The target is acylphosphatase from Eubacteriales, and the binder is a nanobody; both chains are numbered sequentially.

Target sequence: MHMPNDIVRYYISFKGRVQGVGFRWRAQTIAHDLGLTGWVRNEYDGSVVMELQGPIVKIYQLIDTLEGDRWIRIEEKYMREIPVEPHETQFRVTG
Starting nanobody, the first parent: EVQLVESGGGLVQPGGSLRLSCAASGRTFSTNAMGWFRQAPGQEREFVALIYGSDGSTDYSDSAKGRFTISRDNAKNTVYLQMNSLKPEDTGVYFCAALLFIRSSKIYWGQGTQVTVSS

In silico complex, binder last:
Amino acid sequence: MHMPNDIVRYYISFKGRVQGVGFRWRAQTIAHDLGLTGWVRNEYDGSVVMELQGPIVKIYQLIDTLEGDRWIRIEEKYMREIPVEPHETQFRVTG
Amino acid sequence: EVQLVESGGGLVQPGGSLRLSCAASGRTFSTNAMGWFRQAPGQEREFVALIYGSDGSTDYSDSAKGRFTISRDNAKNTVYLQMNSLKPEDTGVYFCAALLFIRSSKIYWGQGTQVTVSS
């Protein structure tokens, strides 16, 4: 069980109207503002995947903000906890 | 002081092409995300194309994909949008944008260049 400020890392897969809608630009902006690290990329199957690290409450705040965006429509979301990367300092767009 | 200046807009017939330029000054943007948004009258500004500084990857809206190409010339601190196969629905003001990270994220906008596609 995680406390709100615990540092965690998630692999997240988003499906829906998620490519061609500025998803990666939005994710990078939100992650910077919330102090989250990781990366985001488009997949050839039309999904967007990311690894996202930081305080668990901020991770859910990023996800909530993306779900509220006018242009993005997340229809499916898969999340899996993965090991923390202890020296990561950036959120990057990787593909 | 950061400024973005767009050029290359104009009137063109359907099926035609235009090349937009966005010259940036005040700092180098080679490592920043930059791109183009557009706005038709009475509508919200919408994403068109982005180029990211971290690995040079690009992102296109569904309406731009296959017809528009974004590119960057770091020596000129300039980003371009090559627009081919233009349609009347592409009509609008095209704004250059650059994303900076200072204390918080900051988006710099140009003043816009008009693109009109009509017979």

Structures and binding outcomes alike are computed by a structure prediction model; no assay has measured any of them.

The first candidate carries one substitution, Asp59Asn, in the second CDR loop. It is expected to be a far weaker binder than the parent. In the parent, the carboxylate of Asp59 forms a salt bridge with the target's Arg24 and rests against that residue. With asparagine there, the model no longer settles on a way of docking the nanobody. Asparagine is close to aspartate in size but has no charge, so the likely loss is the ionic partner for Arg24. The parent stays as it was.

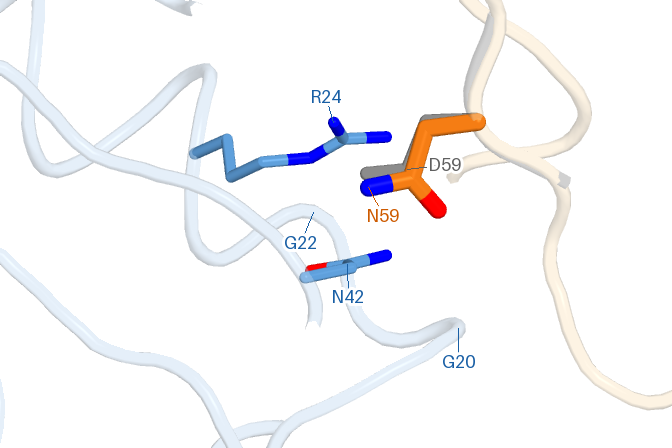
Close-up of Asp59Asn laid onto the parent's pose, with the old side chain gray, the new one orange, and target residues Gly20, Gly22, Arg24 and Asn42 blue. These views use one predicted model apiece and draw its polar contacts as dashes; the text goes by what most predictions agree on, which may be fewer bonds.

Next come two substitutions in the same loop, Tyr52Pro and Asp59Thr. Together they are expected to make a far weaker binder. Tyr52 of the parent lies against Arg24, Trp25 and Val93 of the target, and its side chain hydrogen-bonds to the backbone of Trp25. Proline has neither an aromatic ring nor a hydroxyl, and threonine at 59 has no charge to offer Arg24. Either change could plausibly do the damage, and the pair cannot say which matters more. No reliable docked arrangement emerges, and the parent is kept.

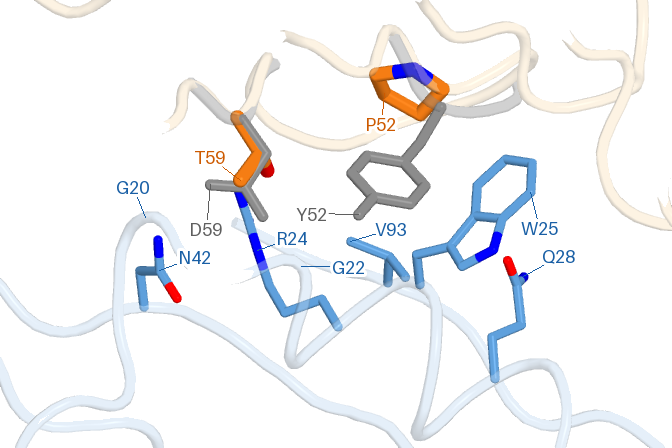
Close-up of Tyr52Pro and Asp59Thr laid onto the parent's pose, with target residues Gly20, Gly22, Arg24, Trp25, Gln28, Asn42 and Val93.

Tyr52Asp is now paired with Ser104Gln, which sits in the third CDR loop. This candidate is expected to be a weaker binder than the parent. Ser104 has only marginal contact with the target's His32 and Asp33, whereas Tyr52 is well embedded against Arg24, Trp25 and Val93. Aspartate is small and charged, a poor substitute for an aromatic ring beside Trp25, which may explain the result. The share owed to Ser104Gln is unknown, since the modelled complex is too uncertain to read contacts from. Neither change is carried forward.

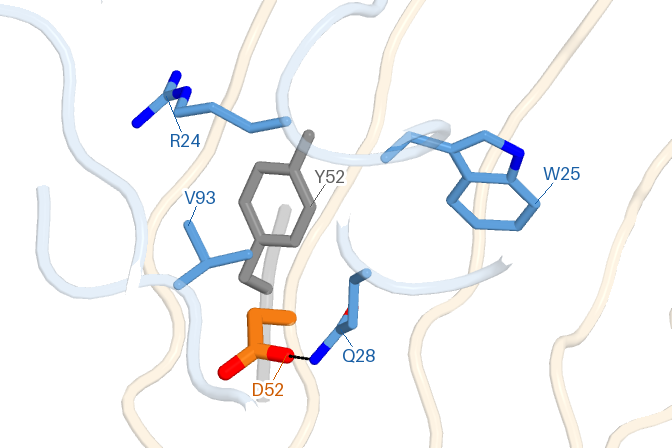
Close-up of Tyr52Asp, with target residues Arg24, Trp25, Gln28 and Val93.

Another candidate combines Asp55Leu in the second CDR loop with Ile102Leu in the third. It is expected to be a far weaker binder. Both parent residues sit at the margin: Asp55 grazes Val93, Thr94 and Gly95 of the target, and Ile102 grazes His32. Those light contacts do not account for so large a drop. One possibility is that leucine, being greasy, suits position 55 less well than a charged residue does, but the paired change at 102 leaves that open. The parent is unchanged.

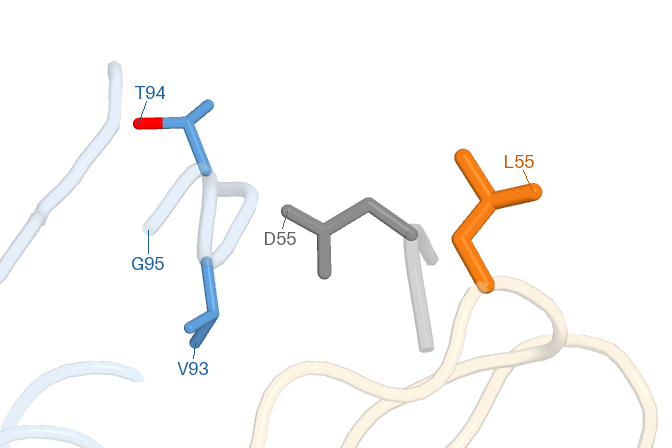
Close-up of Asp55Leu, with target residues Val93, Thr94 and Gly95.

Ser105Lys and Ile107Tyr both fall in the third CDR loop. The candidate bearing them is expected to be a far weaker binder than the parent. Ser105 hydrogen-bonds to the target's Asp33 through both its backbone and its side chain, while Ile107 lies against Trp25. Lysine's positive charge should not in itself offend Asp33, so bulk is the likelier trouble, as both new side chains are larger than the old. Which of them matters more is unresolved, and the model offers no dependable pose. Both are dropped.

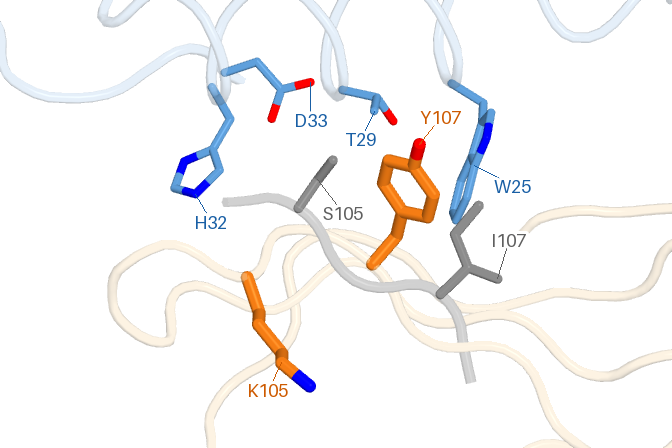
Close-up of Ser105Lys and Ile107Tyr, with target residues Trp25, Thr29, His32 and Asp33.

Tyr52Trp comes alone, and so tests position 52 without a partner. It is expected to be a far weaker binder. Tryptophan keeps an aromatic surface that could face Arg24, Trp25 and Val93, yet the predicted docking falls apart. It is bulkier than tyrosine and lacks the hydroxyl, so a reasonable inference is that aromaticity alone does not satisfy this site. The parent keeps Tyr52.

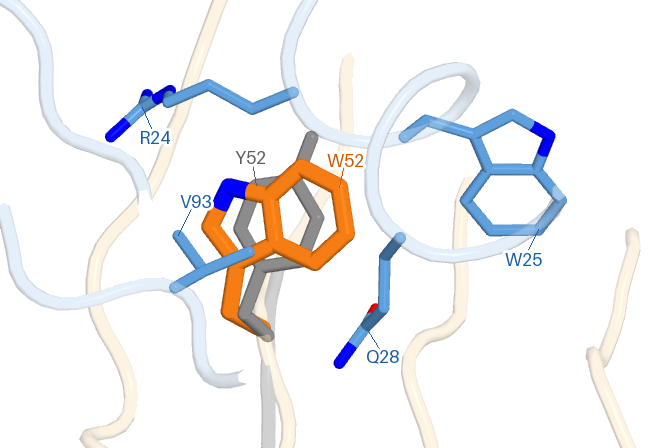
Close-up of Tyr52Trp laid onto the parent's pose, with target residues Arg24, Trp25, Gln28 and Val93.

Thr58Asn, in the second CDR loop, is joined by Arg103Lys in the third. The candidate is expected to bind about as well as the parent. Thr58 reaches the target's Arg24 through a backbone hydrogen bond, and Asn58 retains it, as might be expected when the side chain is not the part involved. Arg103 only brushes His32, and Lys103 has no lasting contact. Elsewhere, Leu99 gains contact with Gln28 while Ser54 loses its hydrogen bond to the backbone of Val93. With no clear gain, neither substitution is kept.

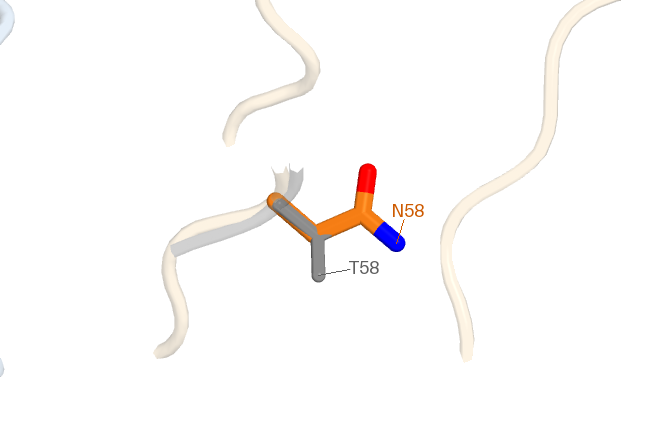
Close-up of Thr58Asn, where no target residue is close enough to be drawn.

Leu50Phe, in the second CDR loop, is combined with Ile102Arg in the third. This is expected to be a weaker binder than the parent. Leu50 sits against the target's Trp25, and Ile102 has a slight touch on His32. Phenylalanine is still hydrophobic, so if it contributes to the loss, its greater size is the natural suspect. Arginine at 102 may contribute too, and the uncertain modelled interface cannot separate them. The parent continues with Leu50 and Ile102.

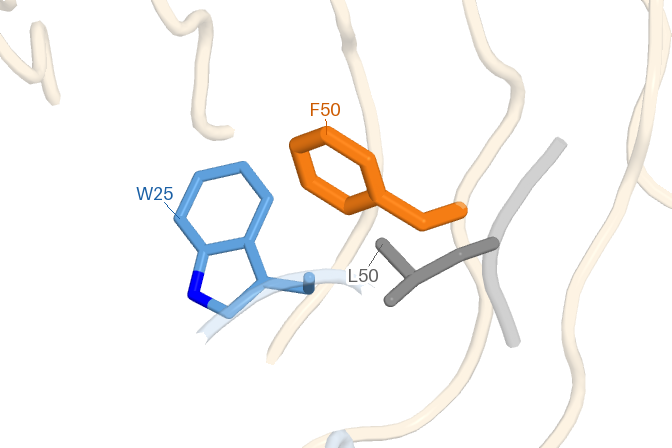
Close-up of Leu50Phe, with target residue Trp25.

Ser54Thr and Leu99Ile, in the second and third CDR loops, make up the following candidate. It is expected to match the parent closely. Ile99 still lies against the target's Trp25, as Leu99 does, which fits a swap between two hydrophobic side chains of equal size. Thr54 loses the hydrogen bond that Ser54 makes to the backbone of Val93. Around them, Phe47 gains contact with Trp25 and Phe101 with Thr29, while Ala33 loses Trp25 and Tyr52 loses Arg24. The parent is retained.

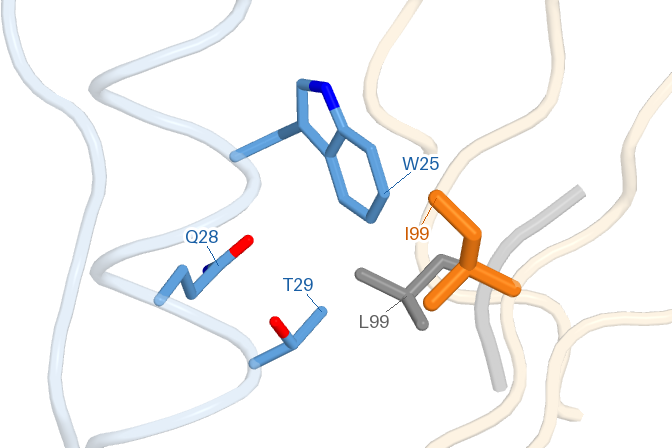
Close-up of Leu99Ile, with target residues Trp25, Gln28 and Thr29.

The pair Tyr52Phe and Thr58Ser returns to the second CDR loop. It is expected to be a weaker binder. Phenylalanine differs from tyrosine only in lacking the hydroxyl, so it cannot make the side-chain hydrogen bond to the backbone of the target's Trp25. That is a plausible cause, although Thr58Ser, at a residue that meets Arg24 through its backbone, changes at the same time. No trustworthy pose is left to examine, and the parent stands.

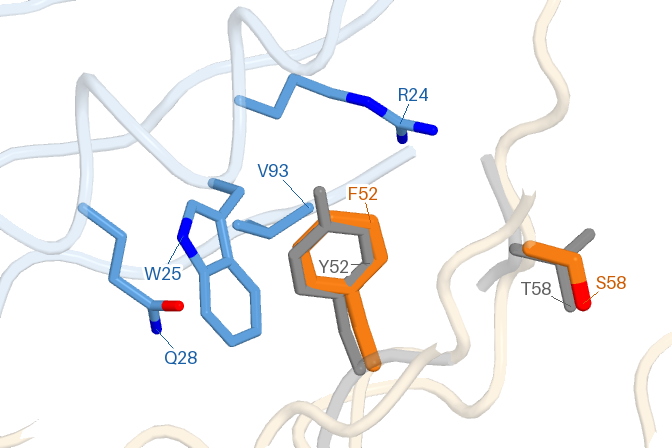
Close-up of Tyr52Phe and Thr58Ser, with target residues Arg24, Trp25, Gln28 and Val93.

Asp55Asn and Leu99Trp are tried together, one in the second CDR loop and the other in the third. The result is expected to be a far weaker binder than the parent. Leu99 rests on the target's Trp25, and Asp55 lies at the edge near Val93, Thr94 and Gly95. Tryptophan is much larger than leucine and may not fit in the same space, while asparagine removes a charge at 55. The model cannot place this candidate with any assurance, so the blame remains shared. Neither change is taken up.

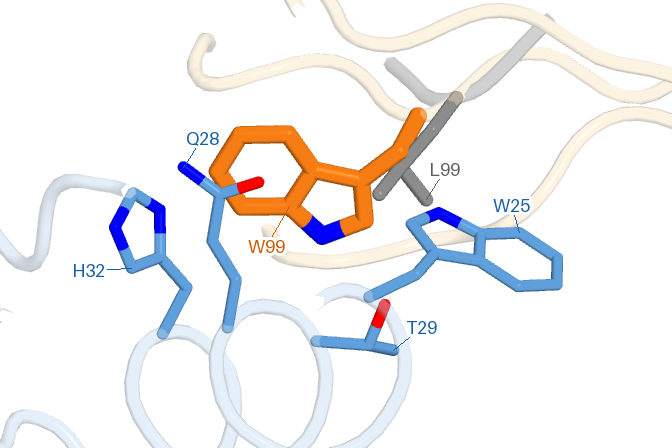
Close-up of Leu99Trp, with target residues Trp25, Gln28, Thr29 and His32.

Asp59Leu stands alone. It is expected to be a far weaker binder. Leucine cannot form the salt bridge that Asp59 makes with the target's Arg24, and it sets a hydrophobic side chain beside a positive charge. As with asparagine at this position, no stable docking is predicted, which again points to the need for a negative charge. Asp59 stays in the parent.

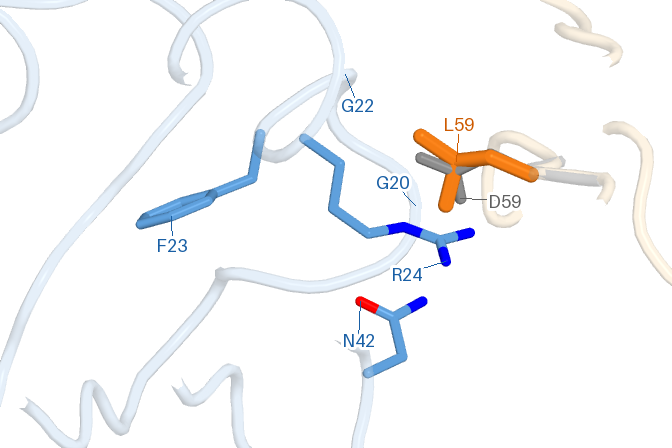
Close-up of Asp59Leu laid onto the parent's pose, with target residues Gly20, Gly22, Phe23, Arg24 and Asn42.

Leu99Ile now appears without a partner. It is expected to bind about as well as the parent. Ile99 keeps the contact with the target's Trp25, in line with its similar size and greasiness. Asp62 gains a backbone-to-backbone hydrogen bond with Gly20, but Ala33 loses Trp25, Tyr52 loses Arg24, and Ser54 loses its bond to the backbone of Val93. These shifts bring no clear net change, and Leu99 remains.

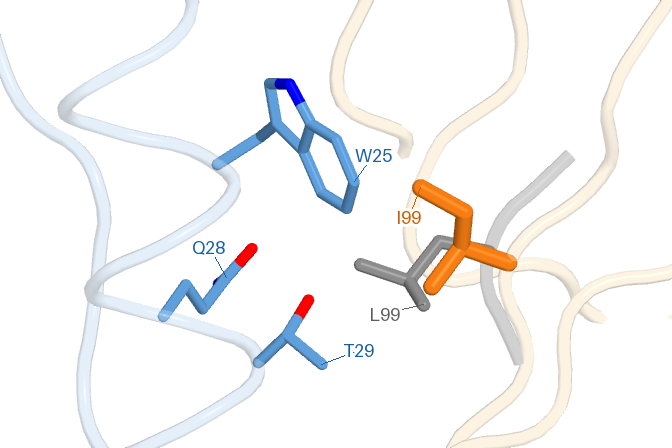
Close-up of Leu99Ile, with target residues Trp25, Gln28 and Thr29.

Leu99Gly and Ser105Tyr both alter the third CDR loop. Together they are expected to make a far stronger binder than the parent. Gly99 has only a trace of contact with the target's Trp25, but Tyr105 exchanges the bonds to Asp33 for a hydrogen bond to Gln28 and broad contact with Gln28 and His32. The whole pose shifts: Glu46 replaces Glu44 as the salt-bridge partner of Arg70, Phe47 trades Gly20 for Trp71, and Asp55 reaches Gly95. A polar aromatic ring suits Gln28 and His32, though the pair leaves the credit undivided. Both substitutions are carried forward in the new parent.

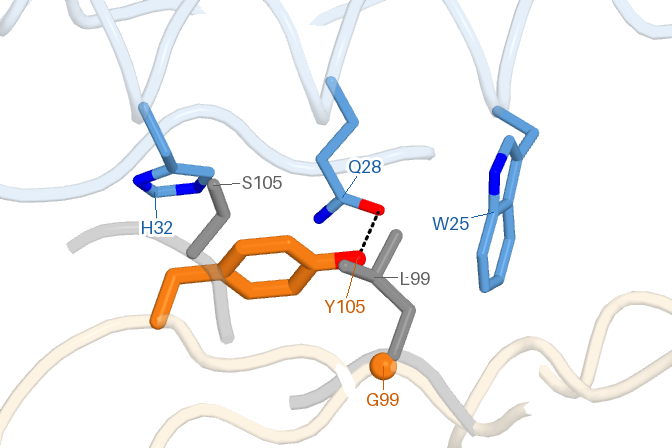
Close-up of Leu99Gly and Ser105Tyr, with the old binder laid onto the new pose and target residues Trp25, Gln28 and His32.

On this parent, Ser54Asp in the second CDR loop is combined with Phe101Tyr in the third. The candidate is expected to be a far weaker binder. Asp54 actually gains contacts, with hydrogen bonds to the target's Gln28 and to the backbone of Val93, and a place against Arg92. Tyr101, however, has no lasting contact, where Phe101 lies against His32 and Gln90. Also gone are the salt bridge from Glu46 to Arg70, Phe47's contact with Trp71 and Asp59's with Val21. These losses may outweigh the gains, but the two substitutions cannot be told apart. The parent is not changed.

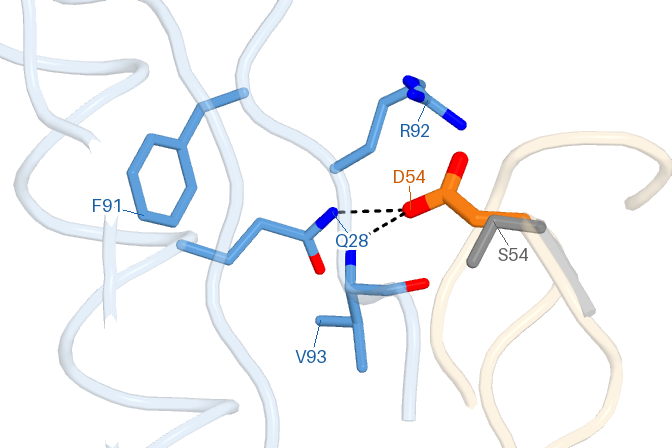
Close-up of Ser54Asp, with the old binder laid onto the new pose and target residues Gln28, Phe91, Arg92 and Val93.

Asn32Ser, in the first CDR loop, accompanies Ile107Gln in the third. The pair is expected to be a stronger binder than the parent. Ile107 lies against the target's Trp25 and Thr29; Gln107 keeps its place on Trp25 and adds a hydrogen bond to Thr29, as a polar side chain can. Phe101 also gains contact with Arg92. Residue 32 has no lasting contact before or after, so the visible gains favor Gln107 without proving that it acts alone. Both changes join the parent.

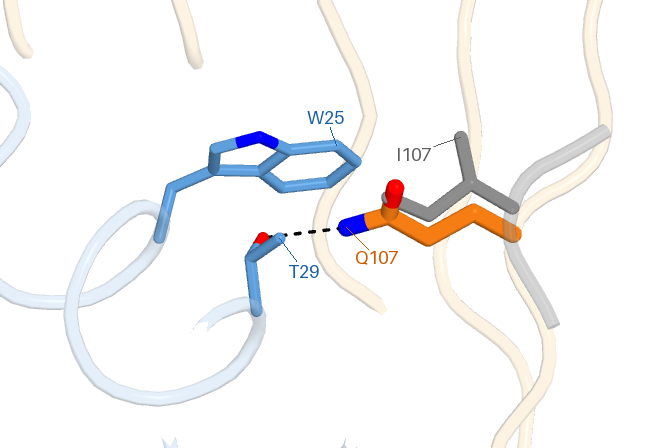
Close-up of Ile107Gln, with target residues Trp25 and Thr29.

Gly53Trp is a single substitution in the second CDR loop. It is expected to be a stronger binder. The contacts do not say why: neither Gly53 nor Trp53 has a lasting contact with the target. An indirect effect on the loop is possible but is not shown. Trp53 is carried forward.

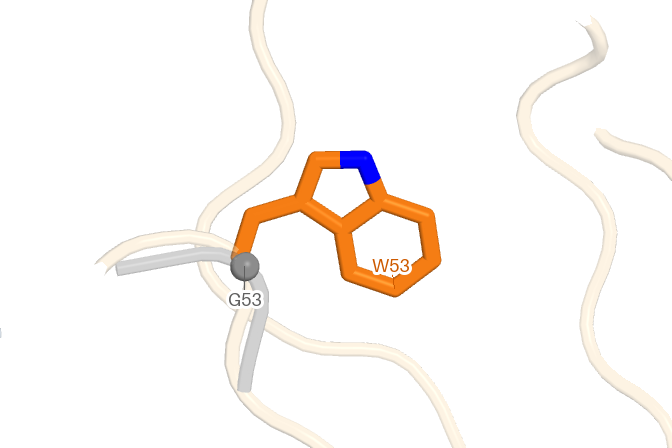
Close-up of Gly53Trp, where no target residue is close enough to be drawn.

Tyr105Glu changes one residue in the third CDR loop. It is expected to be a far weaker binder than the parent. Tyr105 lies against the target's Gln28 and His32, and its backbone hydrogen-bonds to His32 and Gln90. Glutamate brings a negative charge and no ring, so the loss of aromatic contact is a likely cause. The model finds no convincing pose, and Tyr105 stays.

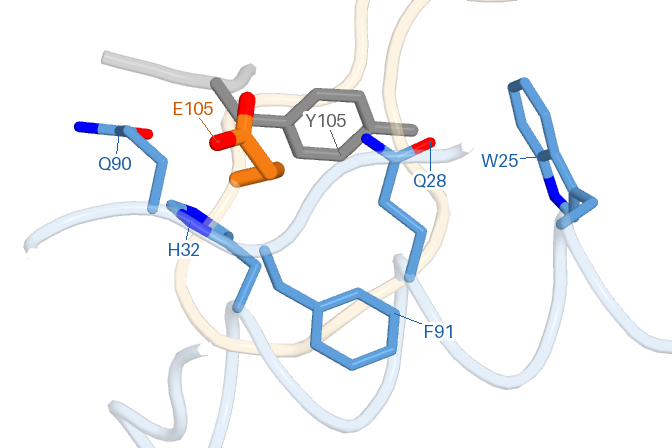
Close-up of Tyr105Glu laid onto the parent's pose, with target residues Trp25, Gln28, His32, Gln90 and Phe91.

The best design is therefore the parent carrying Asn32Ser, Gly53Trp, Leu99Gly, Ser105Tyr and Ile107Gln. It is expected to be a far stronger binder than the starting nanobody, and its modelled interface is well defined.

Final nanobody: EVQLVESGGGLVQPGGSLRLSCAASGRTFSTSAMGWFRQAPGQEREFVALIYWSDGSTDYSDSAKGRFTISRDNAKNTVYLQMNSLKPEDTGVYFCAAGLFIRSYKQYWGQGTQVTVSS

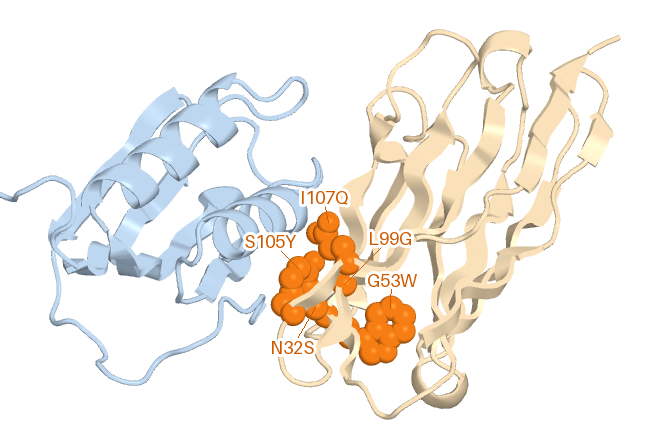
The whole final complex, with the target pale blue, the binder pale orange, and the side chains that differ from the start shown as orange spheres.

What the predictions favor is a binder built around the target's Trp25 and Arg24. Trp25 is met by Ala33, Phe37, Leu50, Tyr52, Ala97 and Gln107, mostly small or hydrophobic side chains. Position 52 calls for tyrosine: tryptophan alone is predicted to fail, and proline, aspartate and phenylalanine fare poorly in pairs. Position 59 calls for aspartate, which bridges to Arg24 and lies along Gly20, Val21 and Gly22; neutral asparagine and leucine each fail alone.

In the third CDR loop, position 105 favors tyrosine against Gln28 and His32. Glutamate there is predicted to be badly tolerated, and lysine did poorly alongside another change. Gln107 combines contact with Trp25 and a hydrogen bond to Thr29, though it arrived with Asn32Ser. Position 99 accepts leucine or isoleucine equally, and glycine works beside Tyr105; tryptophan there is suspect, but was tested only in a pair. Phe101 sits against Gln90 and Arg92, and its one replacement, tyrosine, came with a change at 54.

Acidic side chains also suit the basic rim, where Glu46 pairs with Arg70, Asp62 with Arg17, and Asp55 with Arg24. Trp53 is favored for reasons the contacts do not reveal. The clearest things to avoid are removing the charge at 59, replacing the tyrosine at 52, and putting a negative charge at 105.